# Nanobody recognition of a Blastopirellula SET domain methyltransferase

The starting design was a 115-residue nanobody modelled against a SET domain-containing protein-lysine N-methyltransferase from Blastopirellula. All structures and changes in binding were computed, not measured in a laboratory.

Target sequence: MGGAKSIYVTQEATILNDLFQIAETPYGKGLFATRDFTKYHLIAEVLGDVIDDEDYSSSYCIDLGGTFSLEPGEPFRYLNHSCEPNCCLVYDEEDDVEPPARIWVETIRYIEAGDQLTIDYAWPANAAIPCGCGARNCRGWIVDRAEIKLLKPSQLAASKDFTKSTAAPVLPA

Starting nanobody: QLQLVESGGGLVQAGGSMRLSCAASRNVSDFHIGWHRQAPGKQRELVAKIRGSSTWYADSVKGRFTISRDNTKNTVYLQMNSLKVEDTAVYYCAARRLLSPYSYWGQGTQVTVSS

Numbering runs sequentially along each chain, without an antibody scheme. The nanobody's third binding loop, CDR3, laid L98 and L99 against hydrophobic target residues including I62 and L89. CDR2 lay beside target G66, Y91 and the acidic loop that follows Y91. Salt bridges joined nanobody K49 and R96 to target D63, and nanobody R26 and R97 to target D144.

## Step 1: S to W at position 54

In CDR2, S54 hydrogen-bonded to the backbone of target V97. With tryptophan there, the modelled interaction got weaker, and the starting design remained the current lead. No reliable pose emerged, though the rigid indole may have been hard to fit against the target loop.

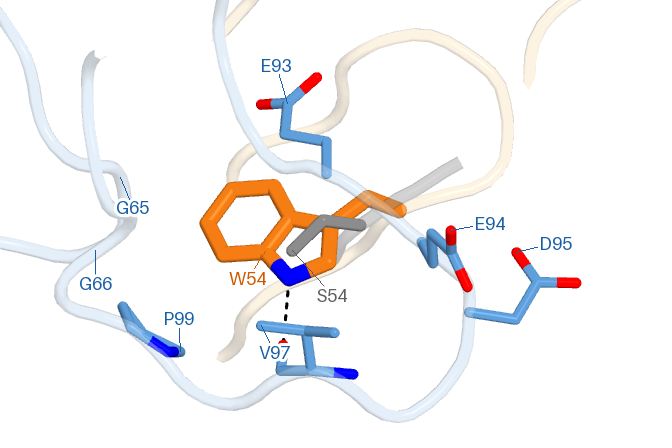
S to W at position 54 near target E93, D95 and V97, with the old side chain gray, the new one orange and target residues blue. These views use one predicted model apiece and draw its polar contacts as dashes; only those that persist from model to model count as bonds in the text.

## Step 2: S to K at position 100

S100 in CDR3 only grazed target W123 and P124. The lysine variant was predicted to bind more weakly and was set aside. Its placement was too uncertain for contacts to explain why.

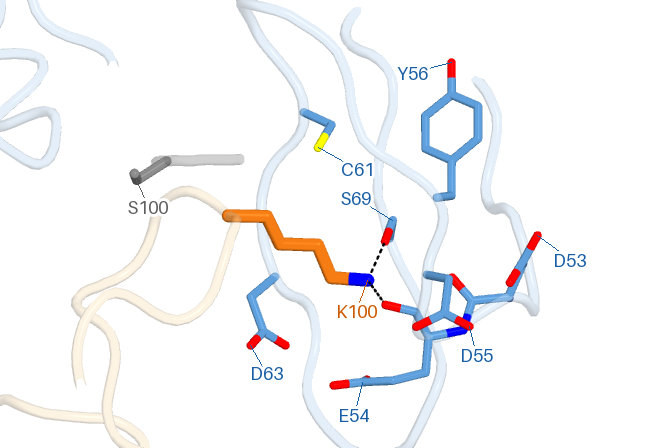
S to K at position 100, with target D53, E54, D55 and D63.

## Step 3: S to I at position 103

S103, also in CDR3, had no consistent contact with the target. Isoleucine made the nanobody less likely to bind, by the model, so serine stayed. No dependable pose was found, and an effect on loop shape remained only a possibility.

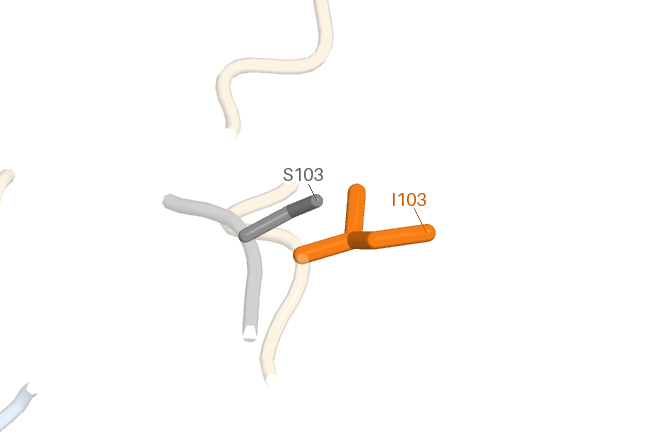
S to I at position 103, with no target residue close enough to draw.

## Step 4: S to R at position 54

This substitution again replaced the serine bonded to the backbone of target V97. The modelled interface improved greatly, and the variant became the current lead.

R54 packed against target Y91, V97 and A101 and hydrogen-bonded to the backbones of both D92 and V97. Arginine's flexible stem and hydrogen-donating tip probably let it span a loop that serine reached at only one point. Elsewhere, nanobody L98 gained contact with target I103, while nanobody H32 lost its hydrogen bond to target Y91 and nanobody L99 left target I62.

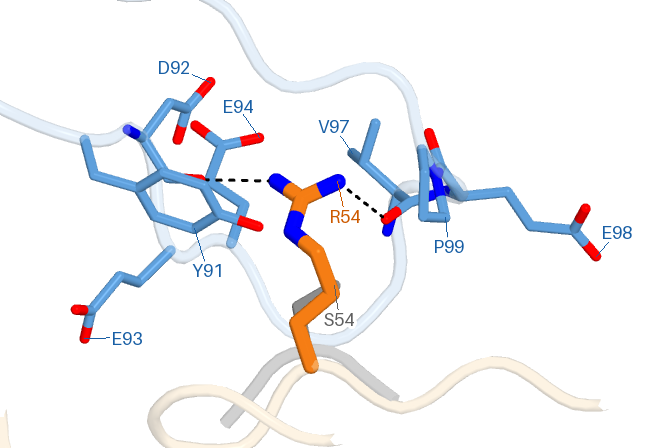
S to R at position 54, with target Y91, D92 and V97.

## Step 5: H to K at position 32

In the current lead, H32 of CDR1 rested against target D63 and Y91 and hydrogen-bonded to the D63 backbone. Predicted binding was far weaker with lysine, and histidine was kept. The variant had no trustworthy pose, but a positive charge near an aspartate was apparently no replacement for the compact ring.

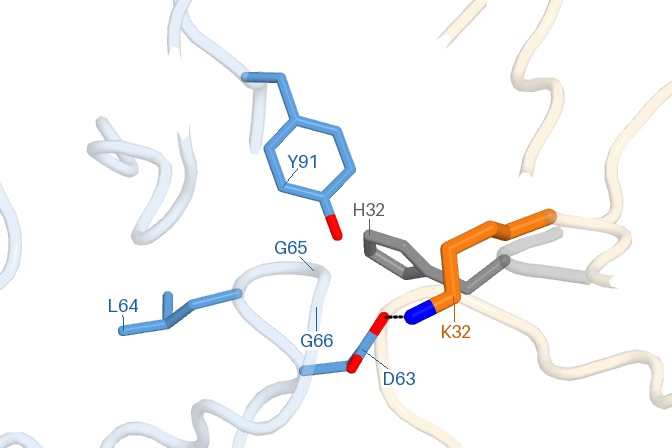
H to K at position 32, with target D63, G65 and Y91.

## Step 6: F to Y at position 31

Neighbouring F31 made no persistent target contact. On adding a hydroxyl, the modelled interface deteriorated sharply, and the substitution was dropped.

Y31 merely brushed target D144 and E147. Nanobody H32 gained hydrogen bonds, but R54 and L98 lost their packing against target Y91 and I103, respectively. The cost may therefore have been indirect.

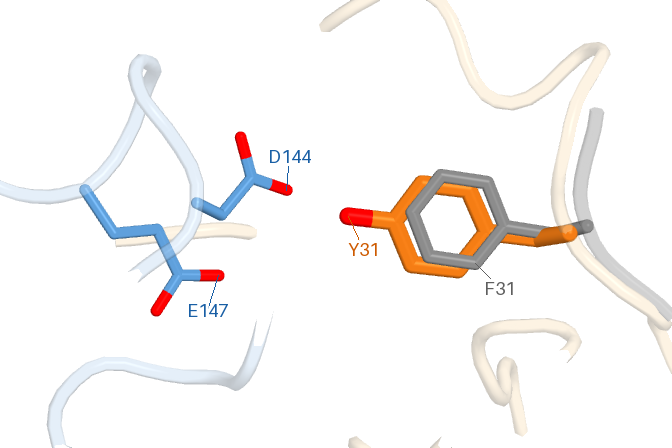
F to Y at position 31, with target D144 and E147.

## Step 7: Y to R at position 104

Y104 of CDR3 lay against target P124 and E147 and hydrogen-bonded to the latter. The arginine variant was much less likely to bind, by the model, and was discarded. It could not be placed with confidence. Losing the ring against proline plausibly outweighed any attraction to glutamate.

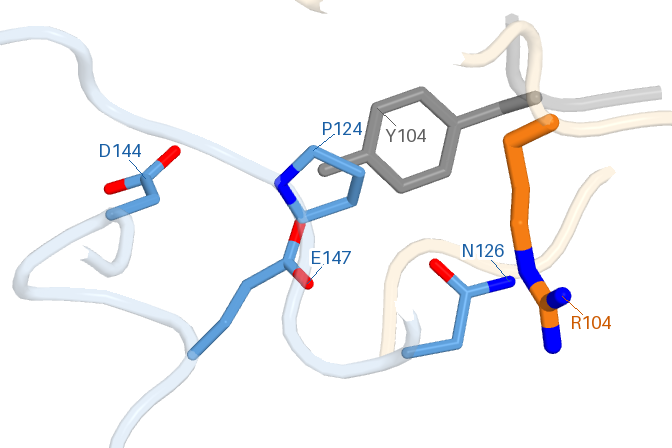
Y to R at position 104, with target P124, D144 and E147.

## Step 8: R to G at position 54

Nanobody R54 touched target Y91, V97 and A101 and bonded to the D92 and V97 backbones. With glycine, the modelled interaction got far weaker, so arginine stayed. No clear pose resulted, but glycine has no side chain to supply those contacts and may also have loosened CDR2.

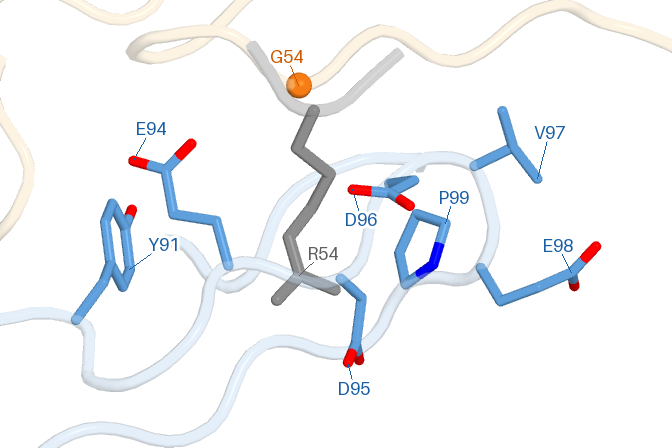
R to G at position 54, with target Y91, D95 and V97.

## Step 9: W to Y at position 56

W56 in CDR2 covered target G66, T67 and P99. The tyrosine variant was predicted to bind much more weakly and was not retained. Y56 touched the same residues, so the contacts alone did not explain the loss. The broader indole may have covered this surface more fully.

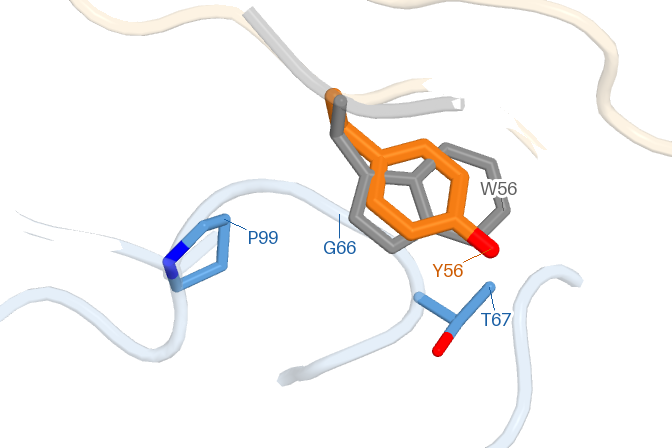
W to Y at position 56, with target G66, T67 and P99.

## Step 10: L to I at position 98

L98 of CDR3 nestled among target I62, L89, Y91 and I103, its backbone hydrogen-bonded to that of D63. The modelled interface deteriorated markedly with isoleucine, leaving the current lead unchanged.

I98 kept the backbone bond but lost target L89. Despite some gains elsewhere, nanobody R54 also lost its packing against target Y91 and its bond to V97. Branching nearer the backbone probably fitted this hydrophobic site less well.

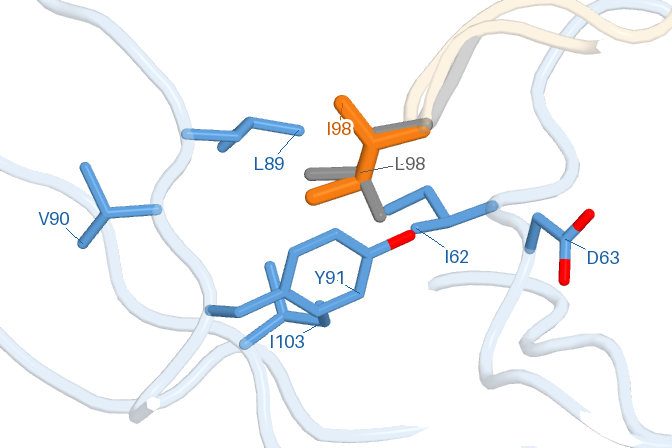
L to I at position 98, with target I62, L89, Y91 and I103.

## Step 11: H to F at position 32

Nanobody H32 combined packing against target D63 and Y91 with a bond to the D63 backbone. Phenylalanine weakened the modelled interaction and was not kept. F32 touched target D63, G65 and Y91 but made no hydrogen bond. Together with the lysine result, this suggested that both ring shape and polarity mattered.

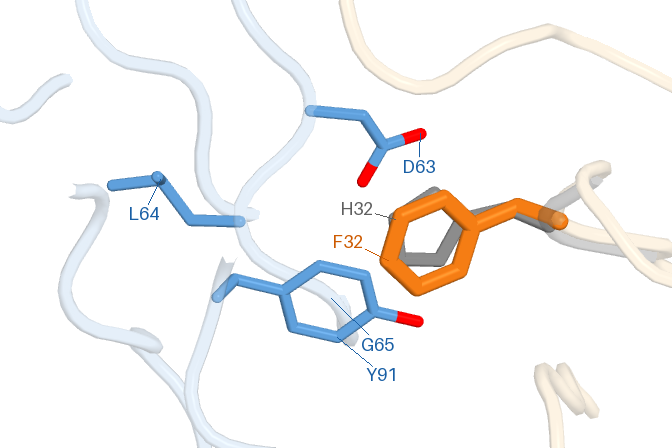
H to F at position 32, with target D63, G65 and Y91.

## Step 12: R to M at position 51

R51 in CDR2 leaned on target Y91 and formed a salt bridge with E93. The methionine variant was predicted to bind more tightly and became the current lead.

M51 packed against target L64, G65 and Y91. Nanobody H32 traded its bond to the target D63 backbone for bonds to the D63 and Y91 side chains, while nanobody L98 lost target I103. A flexible, nonpolar chain seemed to suit this patch well enough to offset the missing salt bridge.

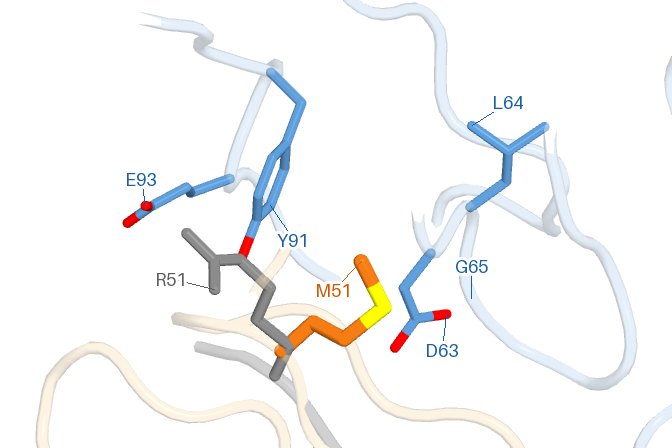
R to M at position 51, with target L64, G65, Y91 and E93.

## Step 13: Y to T at position 102

Y102 of CDR3 contacted target P124, A127 and F162. With threonine the modelled interaction got stronger, and this variant took over as the current lead.

T102 only skimmed target P124, N126 and A127, but nanobody R54 gained a backbone hydrogen bond with target E93 and packing against D95. Removing bulk here may have let CDR2 settle more closely.

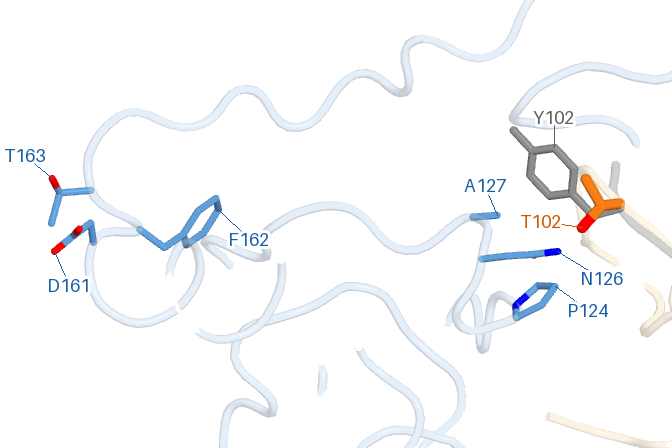
Y to T at position 102, with target P124, N126, A127 and F162.

## Step 14: M to Y at position 51

Nanobody M51 sat against target L64, G65 and Y91. By the model, tyrosine made binding less likely, so methionine was retained.

Y51 no longer reached target L64. New hydrogen bonds formed to target E94 and D95, but nanobody R54 lost target Y91 and the backbone bond with E93. The stiff ring probably followed the surface less well than methionine.

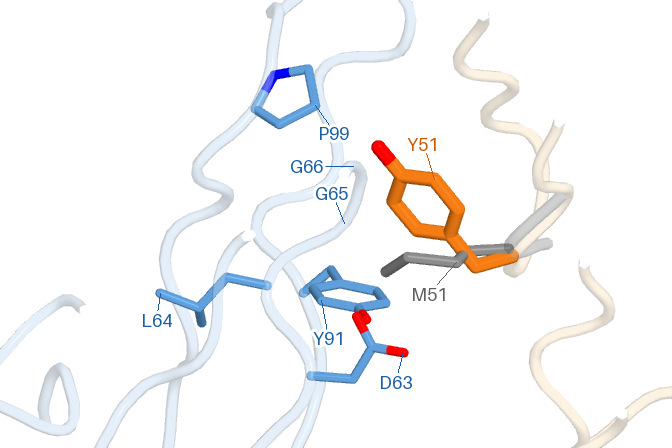
M to Y at position 51, with target L64, G65 and Y91.

## Step 15: L to D at position 99

L99 of CDR3 packed against target Y60 and Y121. The aspartate variant was predicted to bind far more weakly and was set aside. D99 lost both aromatic partners and touched target L89 instead. A carboxylate in these nonpolar surroundings probably shed water with little compensation.

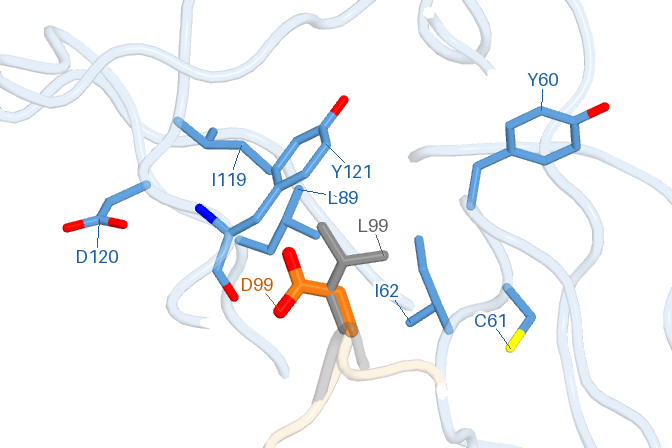
L to D at position 99, with target Y60, L89 and Y121.

## The final design

The best design carried S to R at position 54, R to M at position 51 and Y to T at position 102. It was predicted to bind far more tightly than the start, with a confidently modelled interface.

Final nanobody: QLQLVESGGGLVQAGGSMRLSCAASRNVSDFHIGWHRQAPGKQRELVAKIMGSRTWYADSVKGRFTISRDNTKNTVYLQMNSLKVEDTAVYYCAARRLLSPTSYWGQGTQVTVSS

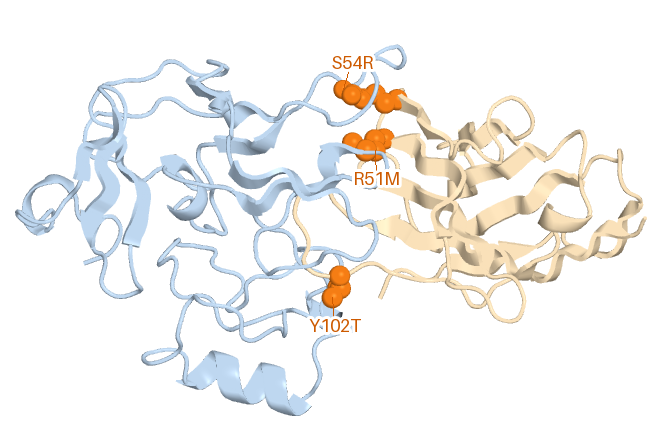
The final complex, with the target pale blue, the nanobody pale orange and side chains that differ from the start as orange spheres.

## What this target wants from a binder

The predictions favored close packing around target residues 62 to 66 and Y91. On the nanobody, this meant a polar histidine ring at 32, flexible nonpolar methionine at 51, arginine at 54 to reach the target's loop backbone, broad tryptophan at 56, and leucines at 98 and 99. Nanobody Y104 paired packing with a hydrogen bond to target E147. Basic nanobody residues 26, 49 and 97 supplied salt bridges, although their contributions were not tested.

At nanobody position 102, the model preferred small threonine to tyrosine despite its lighter contact. It disfavored aspartate at 99, altered branching at 98, bulky rings at 51 and 54, and positive charges in place of the rings at 32 and 104, even beside acidic target residues. It also favored keeping nanobody F31, S100 and S103 over the replacements tried, so sparse contact did not mean a position was free to change.